# Reading side-chain changes in a minibinder against a TrmB domain protein

A tryptophan projects from an early helix of the target, a transcription regulator TrmB N-terminal domain-containing protein from Thermoplasmata. Against it rests the first of three helices in a 75-residue minibinder.

Target sequence: MAEKVRKKLGEVLKQWGFGEIEADIFAILATKDKLTAKEISKEAGCAYSTTINSLNSLRRMGYVERTRKNRKFVYSANLDFVKIIDREINKISGLLNDLKQEIHKLGGKYKEGIKELAIKVEKALKYLEKKKNVKEGVK

Starting binder: MSELERRVKIIIDFLYDVFGQDNEDVKEFERDSNEFLEIVLDVIKAVPSLAPYFHRLGAPYFIEAFLKMRRKANS

Backbone model:
């Protein structure tokens, strides 16, 4: 059961842009508790140096945390993604606001399709602001 | 079916497989995902270069939901 879930999670993560090894390692940590890099290397079937590089990448992205236990580093999946989500919302909202400004520069000299696009962009911006406010205001 | 729709369906099917067809947390995630898709798909159709950004936003929401449901099931 746990191994089937881990394998499928790894496959789903690869669909969403995780590197192949990062997806496998994260799936291990998401389905197990704290592990050392040596334990992760064995479970993933990856060389120790590759495992360390992938763990560092996952830590930089905010998905994995490293702590100490008995003079060894242990790794675990993080549970709080507020900062990652906020960063991605800000990126998309910035792009949508740029698009909105380009549409406004047309000043009404545009096809009906552009007017419809402006409405959809505004709807998406409001949705993203709603998601951002919920994350900041509700725990 | 768009690529984003296909990927979201894969996630939702995975969550139902793991946590059960009657799981209320998965049903809520599905409703939230459908609202997301309804709003963003028209924008992606008009500006395809935005699709990767919406994919990147989806991943942390999915992972967060999975981890919370797993801890709840294990506690």
């Amino acid at each position: 059961m746990a191994e089937k879930v881990r394998k499928k999670l790894g496959e789903v993560l690869k669909q969403w842009g995780f590197g192949e090894i990062e997806a496998d390692i994260f799936a291990i940590l998401a389905t197990k508790d704290k592990l050392t890099a040596k334990e992760i290397s064995k479970e993933a079937g990856c060389a120790y140096s590759t495992t360390i590089n992938s763990l560092n990448s996952l830590r930089r992205m905010g998905y994995v945390e490293r702590t100490r236990k008995n003079r060894k580093f242990v790794y675990s999946a993080n549970l709080d993604f507020v900062k990652i989500i906020d960063r991605e919302i800000n990126k998309i909202s910035g792009l949508l606001n740029d698009l909105k400004q380009e549409i406004h520069k047309l000043g009404g000299k545009y096809k009906e399709g552009i007017k419809e696009l402006a409405i959809k962009v505004e709807k998406a911006l409001k949705y993203l602001e709603k998601k951002k406010n919920v994350k900041e205001g509700v725990k | 079916m768009s690529e984003l729709e296909r990927r979201v369906k894969i996630i939702i099917d995975f969550l139902y497989d793991v946590f059960g067809q009657d799981n209320e947390d998965v049903k809520e995630f599905e409703r939230d995902s459908n609202e997301f898709l309804e709003i963003v798909l028209d924008v992606i159709k008009a500006v395809p270069s935005l699709a990767p950004y919406f994919h990147r936003l989806g991943a942390p929401y999915f992972i967060e939901a999975f981890l919370k449901m797993r801890r709840k099931a294990n506690s």

Every structure here, and every gain, loss or tie, is a computational estimate rather than a measurement. Each mutant is built from and compared with the running best, initially the starting binder. All changes are in the binder, and target residues are identified as such.

## Y53I/F66P

Is Y53I/F66P a predicted improvement or a regression in binding?

Result: A large regression. In helix 3, Y53 originally lies against target I92 and L95, and F66 against target V5 and L9. The mutant cannot be placed reliably on the target. Proline lacks the backbone NH a helix needs, making F66P the likelier cause, though the changes are not separated. The starting binder stays.

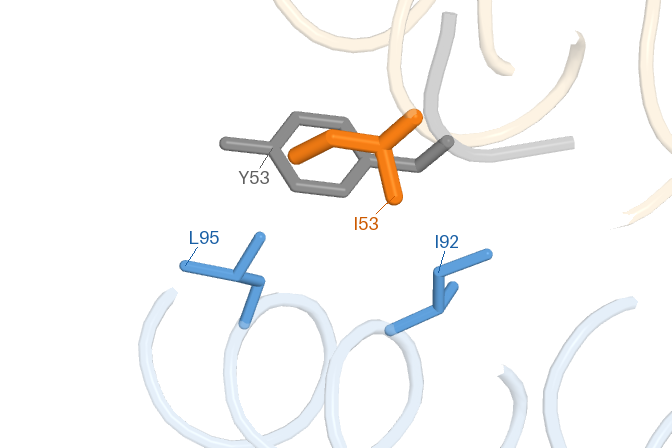
Y53I near target I92 and L95, with the old side chain gray, the new one orange and target residues blue. Only one of the repeated predictions is pictured each time, with dashes for its possible hydrogen bonds; some don't hold up in repeat predictions, and the text doesn't count them.

## L50F/R70Y

Is L50F/R70Y computed to be affinity-enhancing, affinity-reducing or neutral?

Result: Affinity-enhancing. L50 touches only target L95, whereas F50 also reaches L96 and L99. At the other end of helix 3, Y70 keeps arginine's contact with target T31 and adds V5. Wider nonpolar coverage plausibly outweighs losing A46's contact with target L117 and R56's salt bridge to target E88. Either ring could be responsible, and both carry forward.

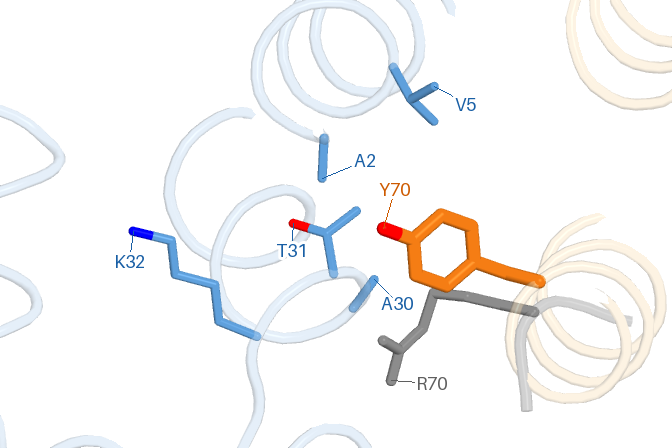
R70Y with target A2, V5, A30, T31 and K32.

## I39W/F62Y

Is I39W/F62Y predicted to be a weaker or stronger partner for the target?

Result: Weaker, it appears. In helix 2, W39 keeps target A124 and Y127 but trades K123 for K120. In helix 3, Y62 leaves target L9 and V12 for W16, perhaps because its hydroxyl suits that nonpolar patch poorly. E35 also loses its salt bridge to target K130. Neither change is kept.

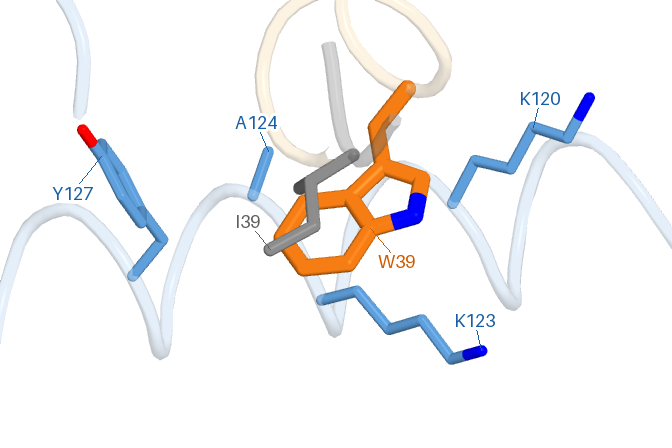
I39W with target K120, K123, A124 and Y127.

## R56A/L57D

Does R56A/L57D improve on the running best's modelled binding, or regress?

Result: It regresses sharply and is dropped. Position 56 only grazes target E88 with either side chain. Its helix 3 neighbour L57 lies against target E88, I89 and I92, while D57 keeps only E88. The likely cost is giving up two hydrophobic contacts while setting one acid beside another.

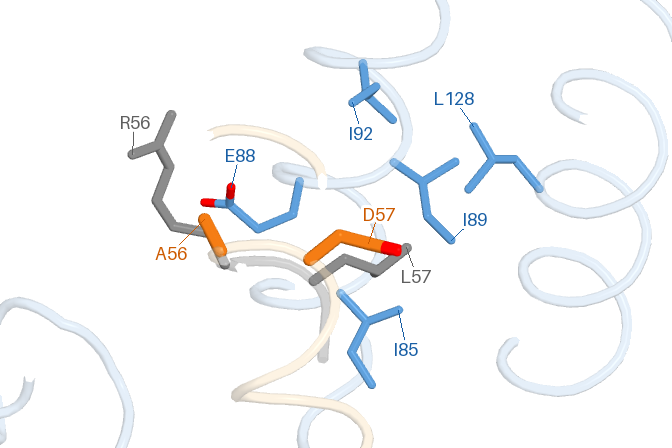
R56A/L57D with target I85, E88, I89, I92 and L128.

## V47N/E64D

Is V47N/E64D expected to enhance affinity, reduce it or be neutral?

Result: Neutral. Loop position 47 hardly meets target L99 as either valine or asparagine. In helix 3, the shorter D64 retains glutamate's contact with target F81 and salt bridge to target K135. Preserving that chemistry may explain the tie. The running best stands.

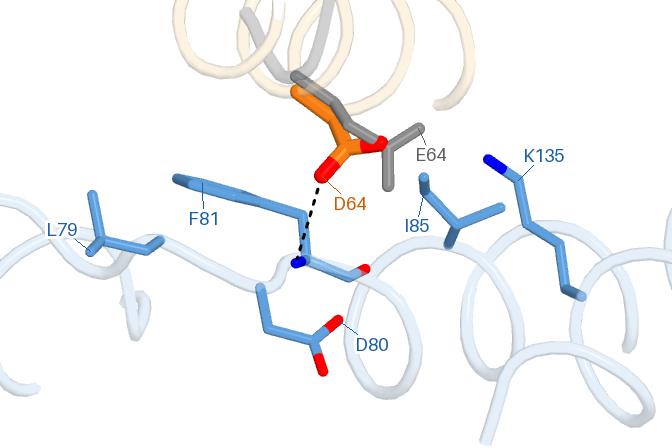
E64D with target D80, F81, I85 and K135.

## A59F

Does A59F make a weaker or stronger predicted partner?

Result: Apparently neither. A59, in helix 3, just brushes target W16 and Y63, while F59 settles against both and against target L13 and F18. However, binder I63 loses those last two contacts, so the ring may merely take over a neighbour's work. Alanine stays.

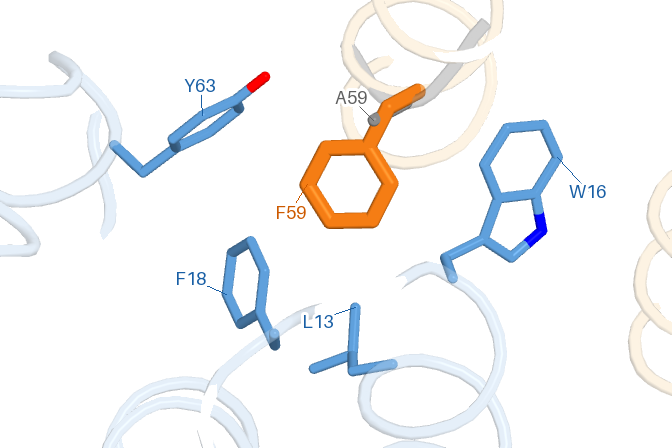
A59F with target L13, W16, F18 and Y63.

## F66M

For computed binding, is F66M an improvement or a regression?

Result: A large regression. M66 still touches target V5 and L9, but helix 1 loses contacts: F14 with target L9 and V12, and V18 with target V5. The rigid phenyl ring may organize a cluster shared by two binder helices in a way flexible methionine cannot. F66 stays.

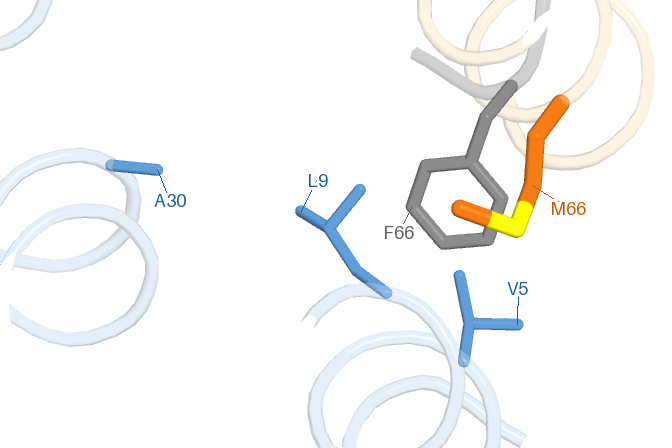
F66M with target V5, L9 and A30.

## E35M/F62Y

Do the predictions class E35M/F62Y as affinity-enhancing, affinity-reducing or neutral?

Result: Affinity-reducing. In helix 2, M35 forfeits the salt bridge to target K130 and most contact with target Y127. Y62 again shifts from target L9 and V12 to W16, and E64 approaches the like-charged target D80. Both F62Y mutants fall behind, which casts suspicion on the hydroxyl without isolating it. The pair is dropped.

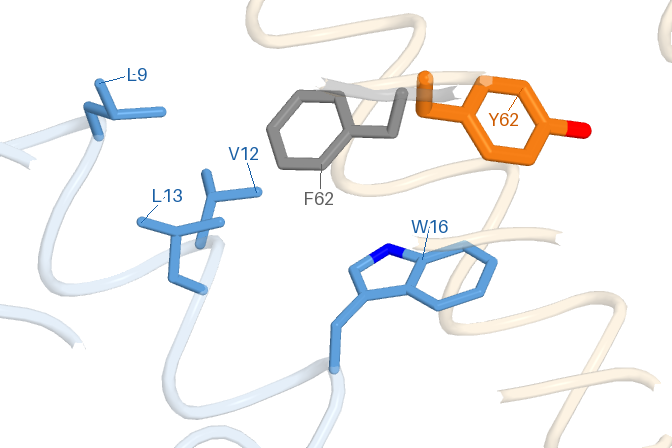
F62Y with target L9, V12, L13 and W16.

## V43Y/F66W

As modelled, is V43Y/F66W a weaker or stronger partner?

Result: Much weaker, it appears. Y43, in helix 2, adds target L96 and V121 to valine's contact with target K120. W66 keeps target L9 but leaves V5 for A30 and T31. Meanwhile F50 loses target L99, and L57 loses target I89. Either bulky ring may disturb the fit, and neither is kept.

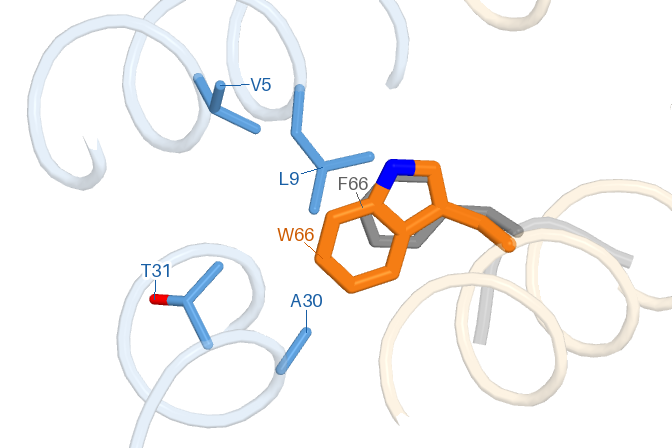
F66W with target V5, L9, A30 and T31.

## I39V

Is I39V a step forward or back in predicted binding?

Result: Neither; it performs on par. Valine is one carbon smaller but still branched and nonpolar, and it meets the same target residues, K123, A124 and Y127. The extra carbon seems dispensable, though the running best keeps I39.

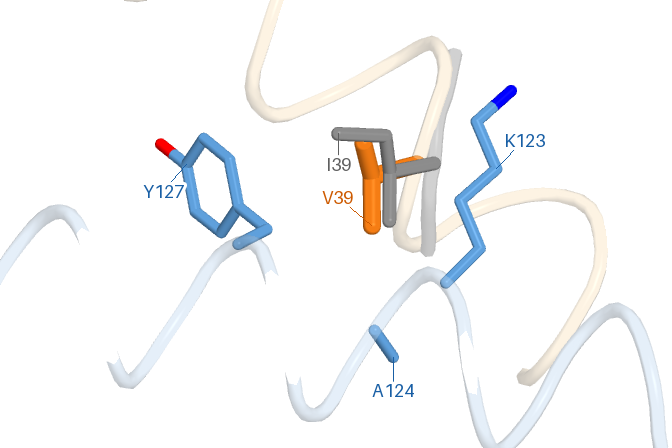
I39V with target K123, A124 and Y127.

## R7L/R71W

Does R7L/R71W enhance computed affinity, reduce it or leave it level?

Result: It stays about level. In helix 1, L7 loses hydrogen bonds to target Q15 and W16 but rests against both. Near the end of helix 3, W71 leaves target L79 for T31 and K32, and hydrogen-bonds to the backbone of target A30. Gains and losses may cancel, and both arginines stay.

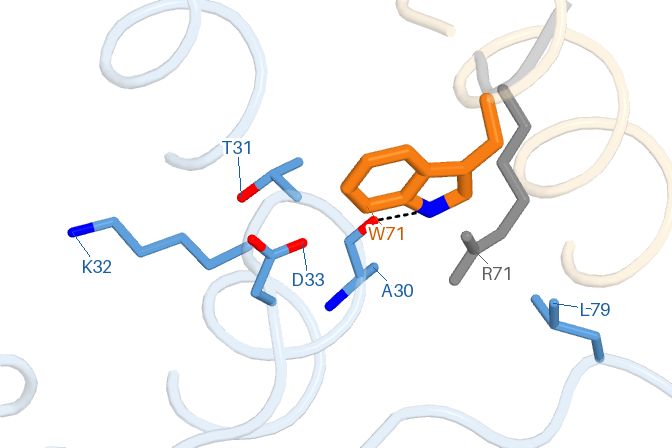
R71W with target A30, T31, K32 and L79.

## I63Y/L67W

Should I63Y/L67W be expected to bind more weakly or more strongly?

Result: Far more weakly, it appears. In helix 3, I63 nestles among target L13, F18, F26, Y63 and F81, and its tyrosine replacement exchanges target F18 for L9. W67 keeps leucine's partners, target A30, L79 and F81, but Y70 and R71 lose target T31 and L79, respectively. Added bulk plausibly displaces the helix end. Both changes are dropped.

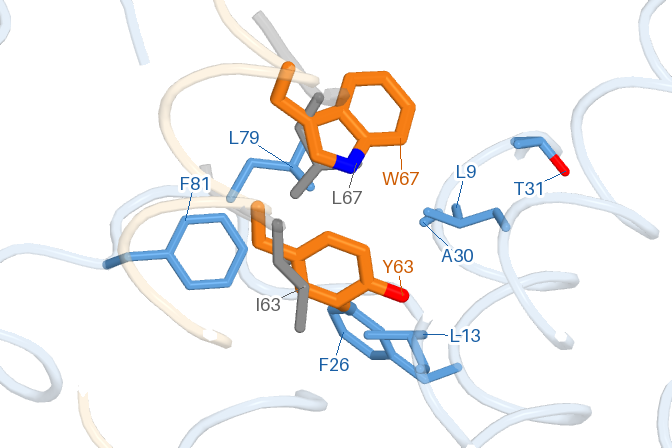
I63Y/L67W with target L9, L13, F26, A30, L79 and F81.

## I11S/Y53L

Is I11S/Y53L an improvement or a regression in modelled binding?

Result: An improvement. In helix 1, I11 leans on target W16, whereas S11 hydrogen-bonds to it. L53 keeps tyrosine's contacts with target I92 and L95 and adds K91. The new polar bond, a better fit for leucine, or both could explain the gain. The pair joins the running best.

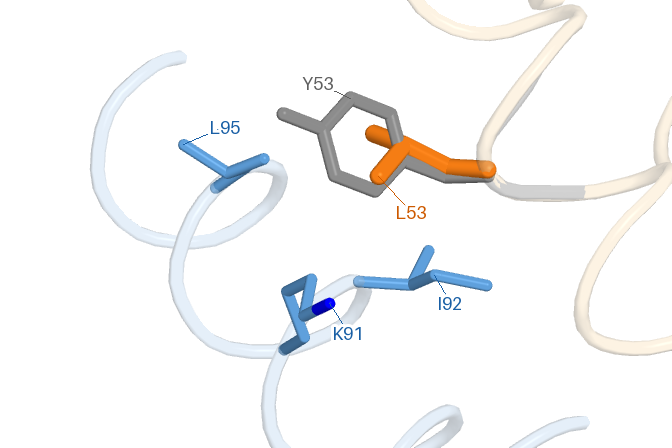
Y53L with target K91, I92 and L95.

## F50W

Is the predicted effect of F50W affinity-enhancing, affinity-reducing or neutral?

Result: Neutral. F50 now covers target I92, L95 and L96. W50 trades target I92 for L99, and V43 loses target K120. The larger ring seems to shift coverage along this hydrophobic strip without extending it. F50 stays.

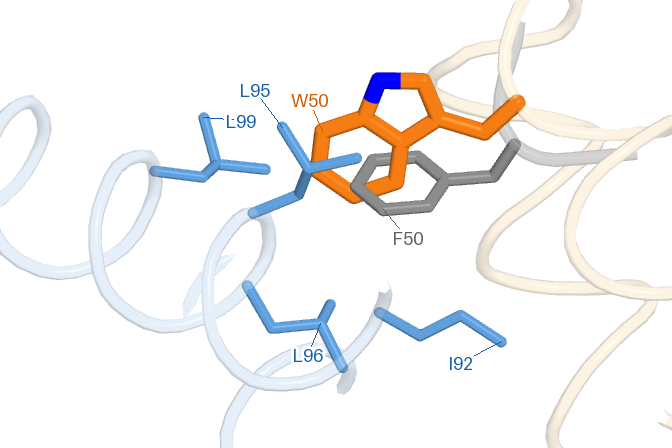
F50W with target I92, L95, L96 and L99.

## A59Y/Y70L

Is A59Y/Y70L computed to be a weaker or stronger partner?

Result: Weaker, it appears. Y59 extends beyond alanine's contact with target W16 to L13, F18 and Y63, while binder I63 loses target F18. L70 gives up target V5 and T31 and only skims A30. Since a ring at 59 was tolerated earlier, losing Y70 is the likelier cost. Neither change is kept.

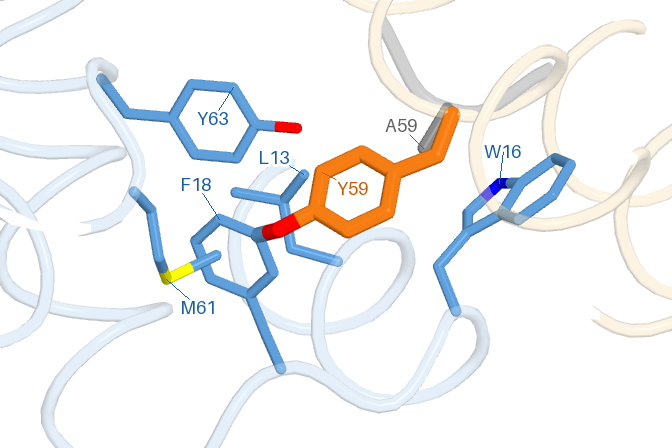
A59Y with target L13, W16, F18, M61 and Y63.

## P60Q

Does P60Q bring an improvement or a regression in predicted binding?

Result: An improvement. P60 sits against target F81, I84 and I85. Q60 keeps the first two, reaches target E88 and hydrogen-bonds to target Y63. That bond, and perhaps a more regular helix 3 without proline, seem to outweigh losses that include E64's salt bridge to target K135. Q60 carries forward.

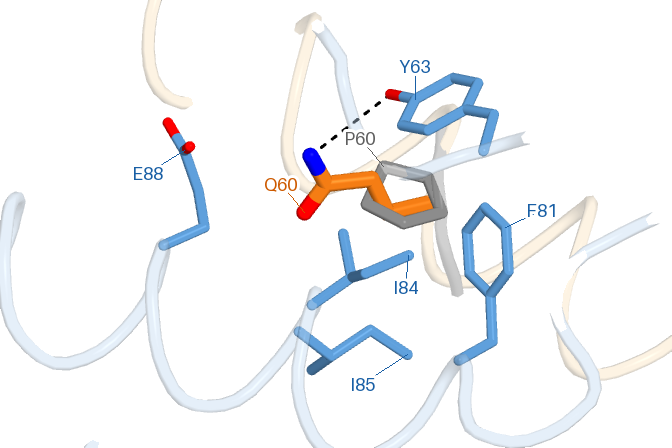
P60Q with target Y63, F81, I84, I85 and E88.

## L67K

Is L67K modelled as affinity-enhancing, affinity-reducing or neutral?

Result: Neutral. L67 makes nonpolar contacts with target A30 and F81, while K67 instead hydrogen-bonds to the backbone of N78 in a target loop. One kind of interaction may compensate for the other. Leucine stays.

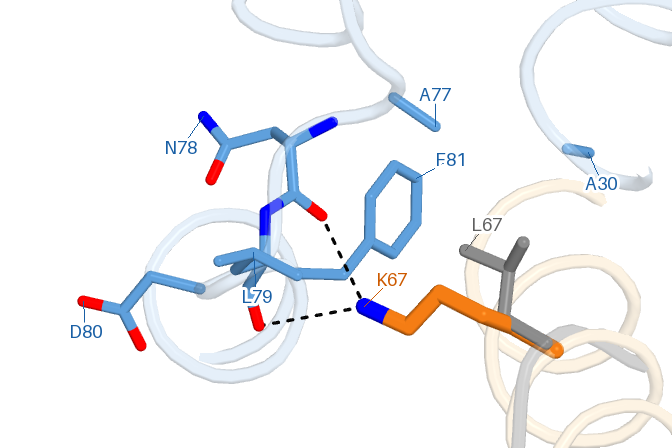
L67K with target A30, N78, L79 and F81.

## R6M/A59E

Is R6M/A59E a weaker or stronger partner in the predictions?

Result: Apparently neither. In helix 1, M6 loses arginine's hydrogen bond to target Q15 and finds no lasting contact. E59 keeps target W16, adds F18 and hydrogen-bonds to target Y63, while R56 loses its salt bridge to target E88. These exchanges may balance, and the running best stands.

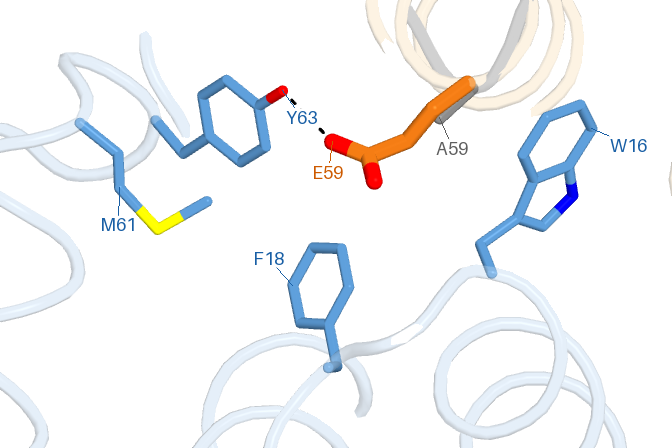
A59E with target W16, F18, M61 and Y63.

## R6L/E64M

In computed binding, is R6L/E64M an improvement or a regression?

Result: Neither; it performs on par. L6 likewise gives up the bond to target Q15. M64 keeps glutamate's contacts with target F81 and I85 and adds V82, a nonpolar match that brings no net gain in this pair. Neither change is kept.

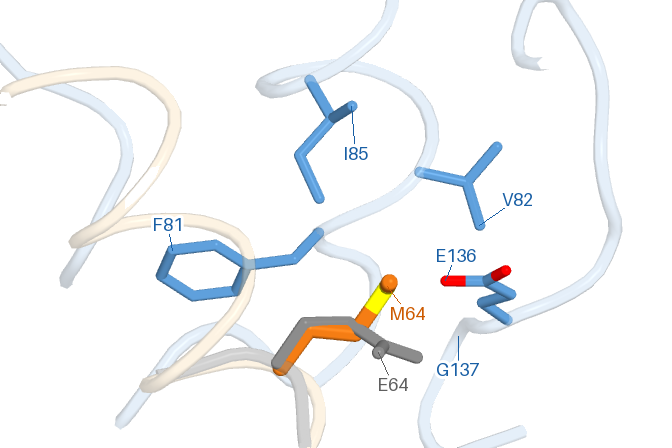
E64M with target F81, V82 and I85.

## I11S/L50F/Y53L/P60Q/R70Y

The overall best is the P60Q mutant, which also carries L50F/R70Y and I11S/Y53L. Its predicted binding is far better than the starting binder's, and its interface is modelled with confidence.

Final binder: MSELERRVKISIDFLYDVFGQDNEDVKEFERDSNEFLEIVLDVIKAVPSFAPLFHRLGAQYFIEAFLKMYRKANS

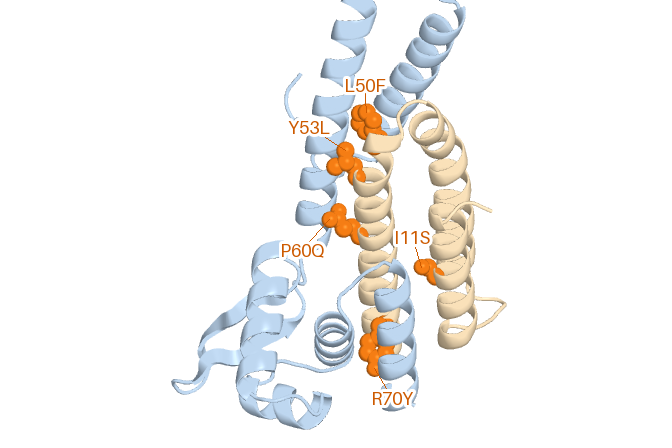
The final complex, with the target pale blue, the binder pale orange and side chains that differ from the start as orange spheres.

## What this target wants from a binder

The predictions favor a closely fitted hydrophobic face on helix 3. The clearest case is F66 against target V5 and L9, where even methionine does much worse. Paired changes also suggest keeping L57 against target I89 and I92, F62 against target L9 and V12, and I63 in the target's aromatic cluster. Rings at 50 and 70 are favored together, the first on the strip around target L95 and the second by target T31.

Polar side chains are favored where they find a partner: Q60 with target Y63, and S11 with target W16, the latter tested only alongside L53. Positions 6, 7, 47, 59, 64, 67 and 71 appear more tolerant, and 39 accepts valine.

The predictions argue against proline within helix 3, an acid at 57 beside target E88, a hydroxyl on the ring at 62, and extra bulk around 63, 66 and 67, although most of that evidence comes from paired changes. A larger side chain is not expected to help when its new contacts come at its neighbours' expense.